# Designing a minibinder against a plasmid mobilization protein

The target is a plasmid mobilization protein from *Campylobacter upsaliensis*, or possibly one domain of it.

Target sequence: MMKKINENEKKIIKKNIRFTPGEYSEIQKKAKELKMNFSQFVIFATLNKKSSSKKIPLFKELITQIAGTSNNLNQITRICNTQKSLNAHIVSNLILAINDLQEKIQIITKELNK

Starting binder sequence: SSRARREERRLRREIRELAPANGRLVDEALRLIRRRVSSEGSPEIAPEIISTLRDIVSVLAPLVAALRRLEEVEERSS

Here is the predicted structure of the unmutated complex.
């Protein structure tokens, strides 16, 4: 449940905040997805800080990355099995994908144990 | 809800089992690949490397599913 803002209360306090171009673009994108203006989204996200809110965005990104690596690994494995060969490029891609996977799983496991 | 909390505990337990299992398979795969590259100039792949990679994918599928489900449960419980 979102924390409600008093609709009758005027916003009278102004604060200047600096953003990098990347931060600004990301925040605007998220605000647009929720049909909020920039200020509404920032206030919403800050006031509705569930412990899992920061975990949810990171968790979603990590899950998507792991699923992508799993699909990539499956495709590489099928190519290796069909070709019966392991050239240097395939080896490099396998090692990079497997190491990336292990790292991401360790991050998620650490988050779950908190 | 109590149903959501029970499902969350089940999913967390499942992930705690699958993640180390996947990690052990990853370690074995890396060992096999590196040994093959170091000791042979041939590009042929050993069946044990293929089998281990397939095991990784097969363990990874339920792990990803459990993670996605846990995310859904946590979003709805807030």

All structures and binding outcomes described here are computational predictions, and none comes from an assay.

## Along the binder's two helices

What does R54H+L67I, a pair of substitutions in binder helix 2, do to the starting design?

Result: Predicted binding is greatly reduced. In the starting design, L67 rests against target I63 and I108, while R54 only grazes target T77 and N81. The variant cannot be placed reliably on the target, so its contacts offer no explanation and neither substitution can be singled out. The starting design remains the parent, the best design so far and the basis of the next variant.

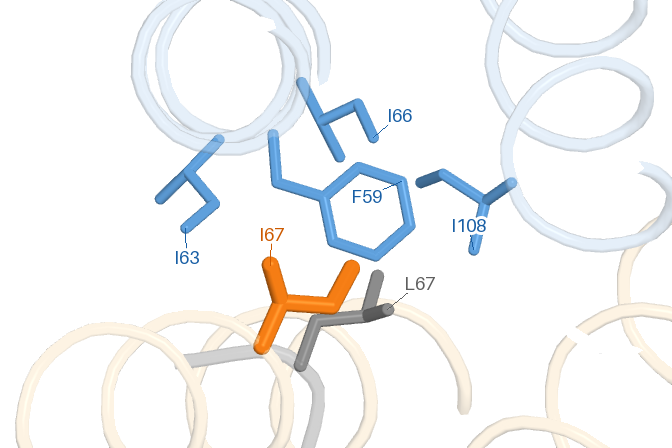
L67I is shown near target I63 and I108, with the old side chain gray, the new one orange and target residues blue. In every panel, a dashed line is a polar contact in that particular model; only those that persist from model to model count as bonds in the text.

How does N22Y+A29L, which enlarges two side chains in helix 1, fare?

Result: The variant is predicted to bind much more tightly. Binder N22 contacts target I105, whereas Y22 also reaches target L101 and Q102 and hydrogen-bonds to the backbone of I98. Binder L29 settles against that same isoleucine, which alanine scarcely reaches. Covering more hydrophobic surface probably outweighs the losses nearby, including a hydrogen bond from binder D27 to target Q102. Both substitutions enter the parent.

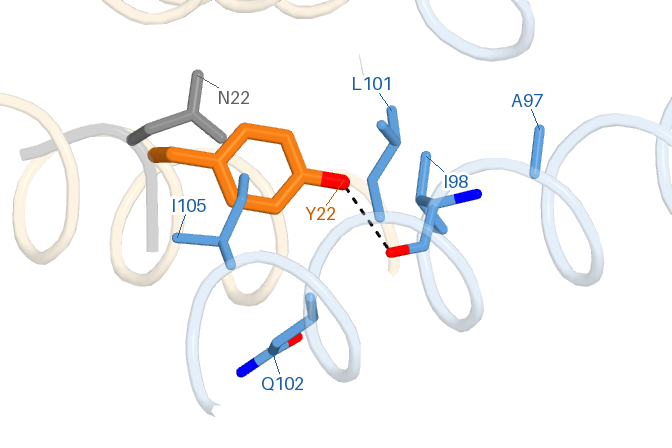
N22Y is shown with target I98, L101, Q102 and I105.

## The connecting loop and the middle of helix 2

What happens with E44G+L60Q, in the binder's loop and helix 2 respectively?

Result: The predicted effect is strongly negative. In the parent, L60 lies against target S70 and L101, while E44 only brushes target K84. The variant yields no dependable model of the complex. A polar amide may be costly in the leucine's place, though glycine could also loosen the loop.

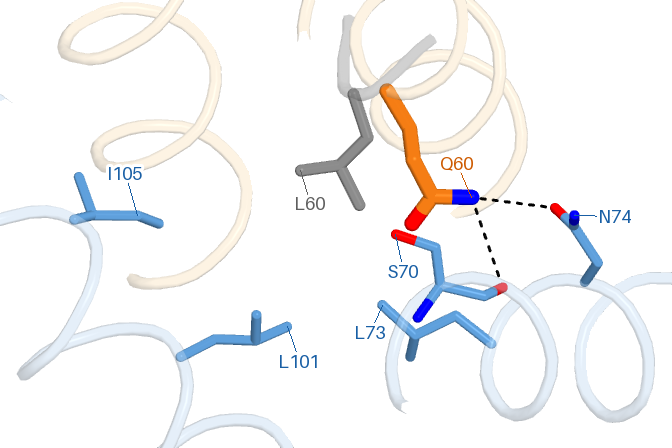
L60Q is shown with target S70, L73, N74 and L101.

And if those positions change differently, along with another in helix 2, as in E44D+L60N+R68I?

Result: This is predicted to be highly damaging. Binder N60 only skims target S70, L101 and I105, D44 makes no lasting contact, and I68 is as marginal as the arginine it replaces. Binder I45 also loses its backbone hydrogen bond to target K84. Lost leucine packing at position 60 is a plausible cause, although position 44 changes in both this variant and the last.

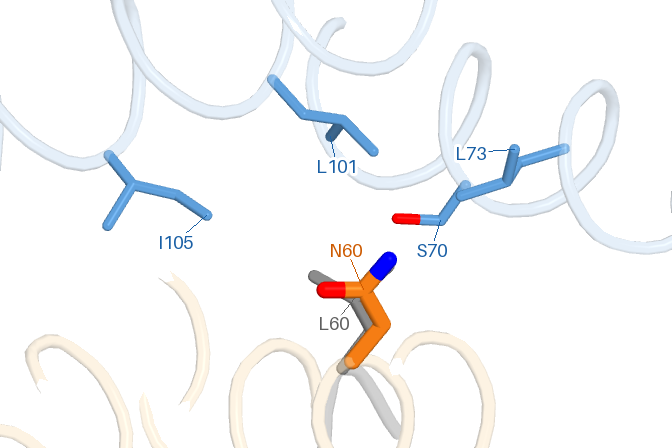
L60N appears beside target S70, L101 and I105.

## The loop and the second half of helix 2

Does L70F+E75D, near the end of helix 2, alter predicted binding?

Result: Predicted binding is essentially unchanged. Binder F70 keeps the leucine's contact with target L112 and adds target F59, while the shorter D75 largely withdraws from target I56. The two effects may cancel, or both may be small. The parent stays as it is.

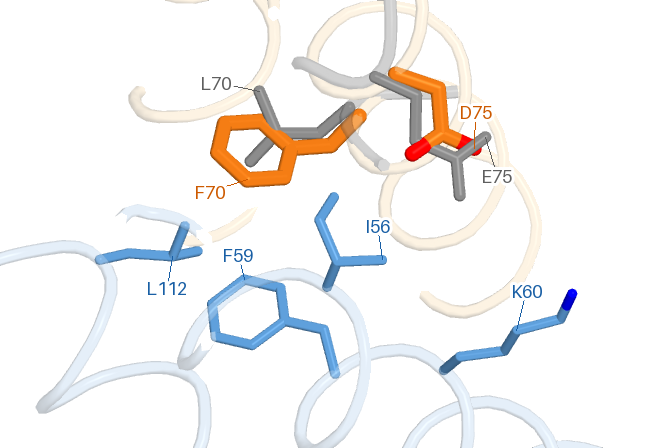
L70F+E75D is shown with target I56, F59, K60 and L112.

What follows from E44L+L70A+E74D, which puts leucine in the loop and shortens two helix 2 side chains?

Result: The variant is predicted to bind more weakly. Binder L44 gains packing and a backbone hydrogen bond with target L86, but its neighbor I45 loses packing against target C80, K84 and S85. Binder A70 gives up target L112, and D74 loses a faint contact with target F59. Either the rearranged loop or the thinner helix packing could be responsible.

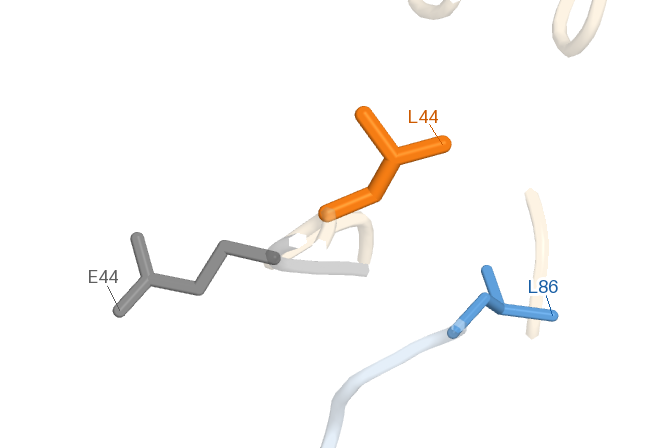
E44L is shown at target L86, with the old binder overlaid on the new pose.

What is the effect of L60Q+E71V, which changes helix 2 and leaves the loop sequence alone?

Result: Predicted binding is sharply reduced. Binder Q60 still contacts target S70 and L101, and even hydrogen-bonds to target N74 and the S70 backbone. Binder V71 trades target K60 and I63 for F59, and binder Y22 loses its hydrogen bond to target I98. Every variant with an amide at position 60 fares badly, suggesting that new hydrogen bonds do not repay the cost of taking a polar group out of water here.

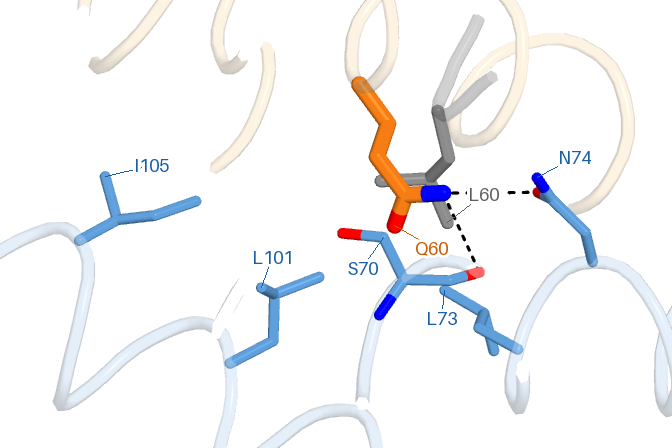
L60Q appears among target S70, N74, L101 and I105.

## The middle of helix 1

How does the parent respond to G23D+L30R, which adds two charged residues to helix 1?

Result: The pair is predicted to be advantageous. Binder G23 has no stable contact, but D23 hydrogen-bonds to target Q102. Binder R30 exchanges the leucine's packing against target I98 for hydrogen bonds to target N99 and Q102. These target amides flank the hydrophobic strip and can both donate and accept hydrogen bonds, which may be why polar partners suit them. Both substitutions are carried forward.

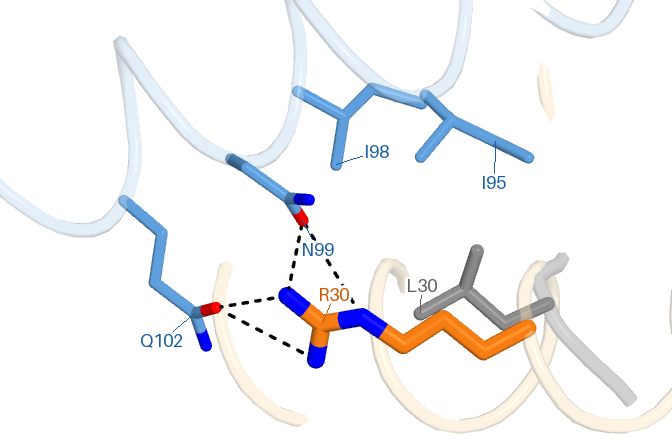
L30R is shown with target I95, I98, N99 and Q102.

## Across the helices and their ends

What does R5G+I49Q+E75P do, with one substitution early in helix 1 and one near each end of helix 2?

Result: The combination is predicted to be tolerated, without a gain. Binder position 5 has no lasting target contact in either form, and P75 loses only a glancing contact with target K60. Binder Q49 loosens the isoleucine's contact with target L86, while binder I45 regains a backbone hydrogen bond to target K84 that the parent lacks. These positions seem forgiving, and the parent is kept.

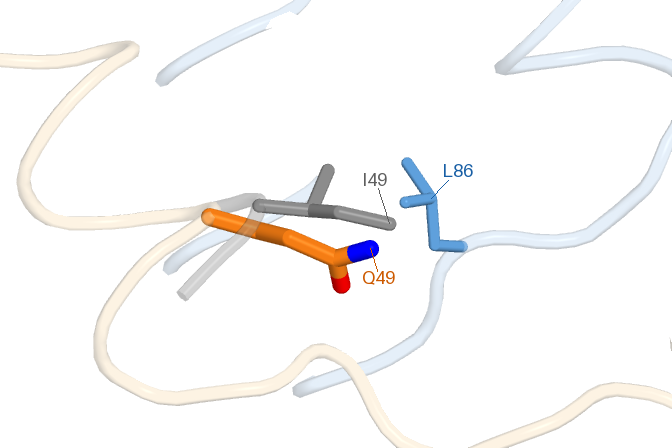
I49Q is shown next to target L86.

Does V57T+R68F, on helix 2, make a difference?

Result: Predicted binding stays about the same. Binder T57, similar in shape to valine, keeps contact with target N74 but loses target T77. Binder F68 lies against target I63 and A67, which the arginine hardly reaches. The extra aromatic contact brings no net benefit in this pairing, and neither substitution is retained.

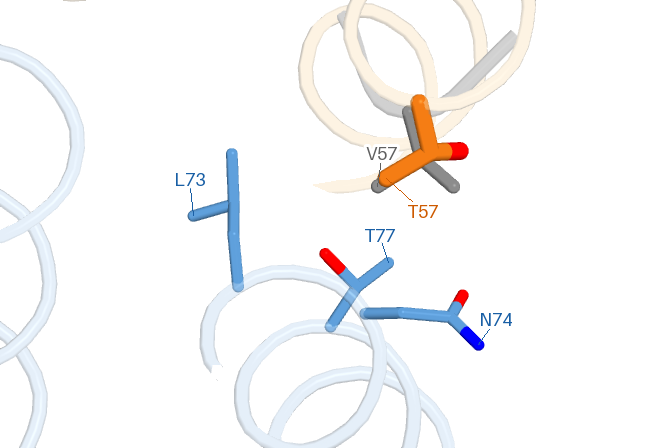
V57T is shown with target L73, N74 and T77.

What about R12L+P43W, with leucine in helix 1 and tryptophan in the loop?

Result: The predicted effect is neutral. Binder R12 hydrogen-bonds to the backbone of target L112, and leucine replaces that bond with nonpolar packing. Where proline just brushes target L86, W43 forms a backbone hydrogen bond with it and covers both it and target V91. The contacts do not explain why these additions yield no gain. The parent stands.

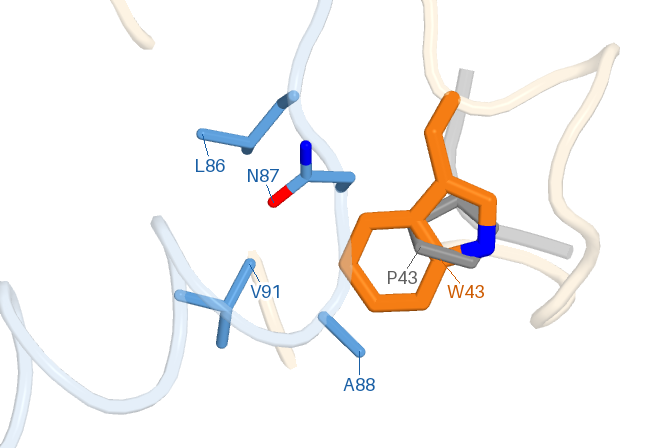
P43W appears with target L86, N87, A88 and V91.

How does I45V+L67F+E71D, which resizes three helix 2 side chains, compare with the parent?

Result: It is predicted to bind about equally well. Binder V45 loses target K84 and S85, and D71 keeps target I63 but releases target K60, which forms a salt bridge with binder E75. Binder F67 retains target I63 and I108 and adds I66 and I105. This hydrophobic patch appears to have room for a ring, but the variant is not adopted.

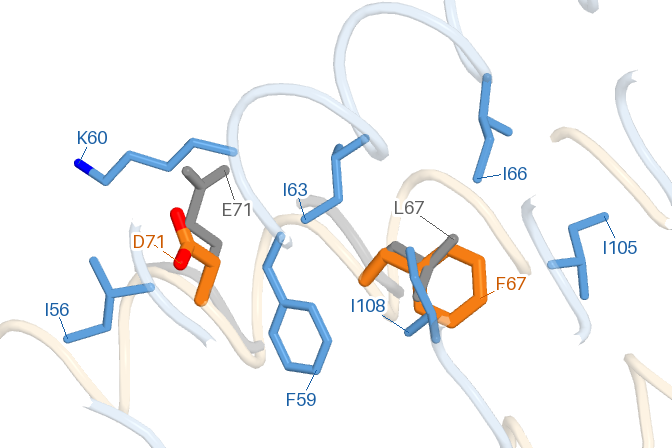
L67F+E71D is shown with target K60, I63, I66, I105 and I108.

What if that phenylalanine accompanies a helix 1 substitution, in L29N+L67F?

Result: Predicted binding is reduced. Binder F67 again contacts target I63, I105 and I108. Binder N29 loses the leucine's packing against target I98 and only grazes target I95, although binder D23 gains a hydrogen bond to target Q106. Since L67F is tolerated in the previous combination, the small polar residue at position 29 is the likelier cause.

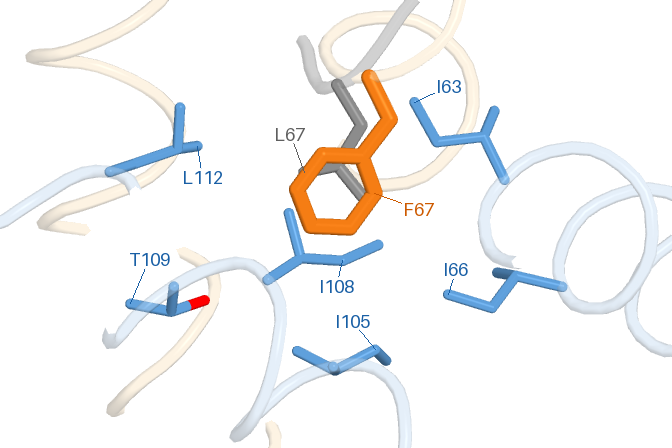
L67F appears among target I63, I66, I105 and I108.

## Around the target's loop

What comes of I33G+R36Y+R54F, which removes a side chain from helix 1 and places a ring on each helix?

Result: Predicted binding is improved. Binder R36 has no stable partner, whereas Y36 spreads over target L86, N87, A88 and V91 and hydrogen-bonds to the L86 backbone. Binder F54 replaces the arginine's hydrogen bond to target N81 with packing against target T77, R78 and N81. Binder G33 surrenders most of the isoleucine's contact with target V91 and I95, perhaps making room for the tyrosine. Nearby, binder L29 shifts from target I98 to I95. The contributions cannot be separated, and all three substitutions join the parent.

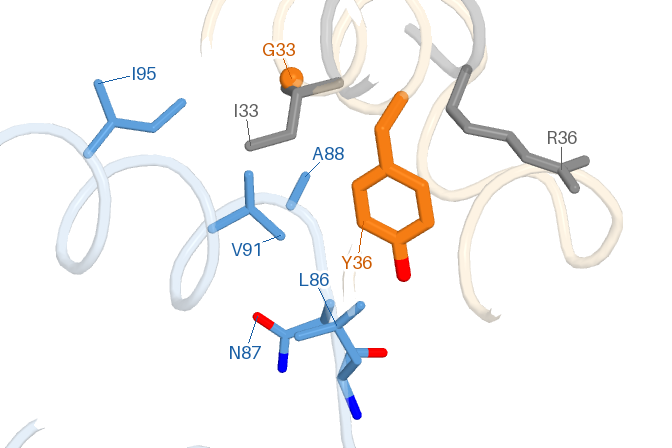
I33G+R36Y is shown with target L86, N87, A88, V91 and I95.

## Along the target's helices

What happens when V26A+E71V trims one side chain on each binder helix?

Result: The pair is predicted to be tolerated, and the parent is retained. Binder A26 only skims target I98 and Q102, where valine packs, but binder Y22 and L29 pick up packing against target I98 and may compensate. Binder V71 keeps target K60 and swaps I63 for F59. This tolerance points further to L60Q as the problem in L60Q+E71V, though the parents differ.

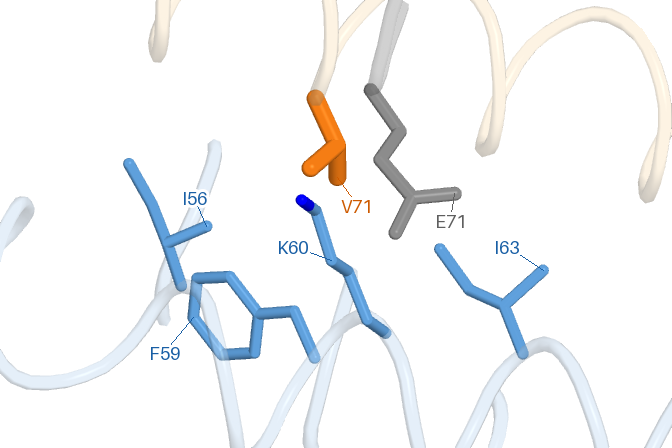
E71V is shown with target F59, K60 and I63.

How does D23N+L53F, which removes a charge from helix 1 and enlarges a helix 2 side chain, fare?

Result: The predicted effect is negative. Binder N23 preserves the hydrogen bond to target Q102, and F53 keeps target T77 and L94 while adding I98. The contacts alone do not account for the decline. The ring may crowd the interface, or the neutral amide may be a poorer partner than aspartate.

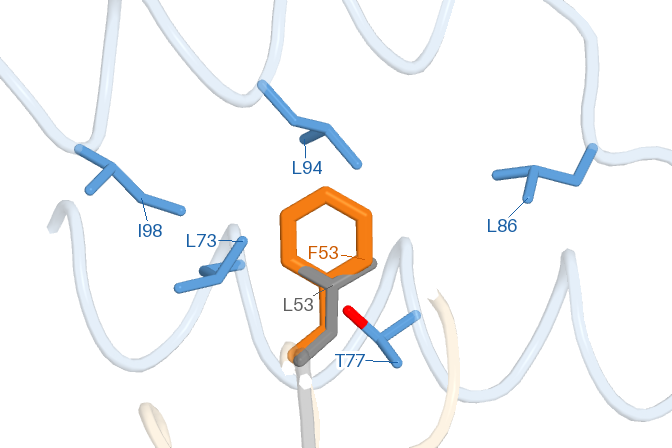
L53F appears with target T77, L94 and I98.

## The whole interface

The best design overall carries N22Y+G23D+A29L+L30R+I33G+R36Y+R54F. It is predicted to bind much more tightly than the starting design, and its interface is modelled with confidence.

Final binder sequence: SSRARREERRLRREIRELAPAYDRLVDELRRLGRRYVSSEGSPEIAPEIISTLFDIVSVLAPLVAALRRLEEVEERSS

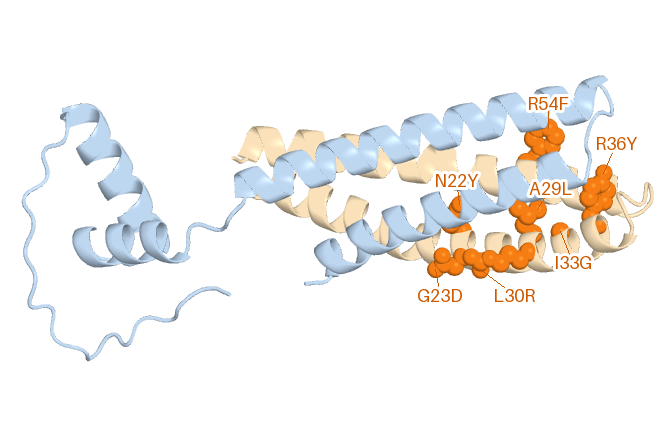
The final complex shows the target in pale blue and the binder in pale orange, with side chains that differ from the start as orange spheres.

The predictions favor a hydrophobic ridge on binder helix 2, where L53, I56, L60, L63, V64 and L67 meet the target's two helices. On helix 1, they favor tyrosine at 22 against target I98, L101 and I105, together with leucine at 29. Alongside these, binder D23 and R30 supply charged hydrogen-bonding partners for the target's amides at Q102 and N99. Near the target's loop, they favor rings at binder positions 36 and 54, combined with glycine at 33. Each of these gains belongs to a group of substitutions, so no single residue has proven credit.

The clearest thing to avoid is a polar amide at binder position 60, even one that forms hydrogen bonds. Variants containing L29N, L70A, R54H+L67I or D23N+L53F are also predicted to bind more weakly, with the individual causes less certain. Binder positions 5, 12, 43, 49 and 75 appear more accommodating, although the substitutions tried there bring no predicted gain.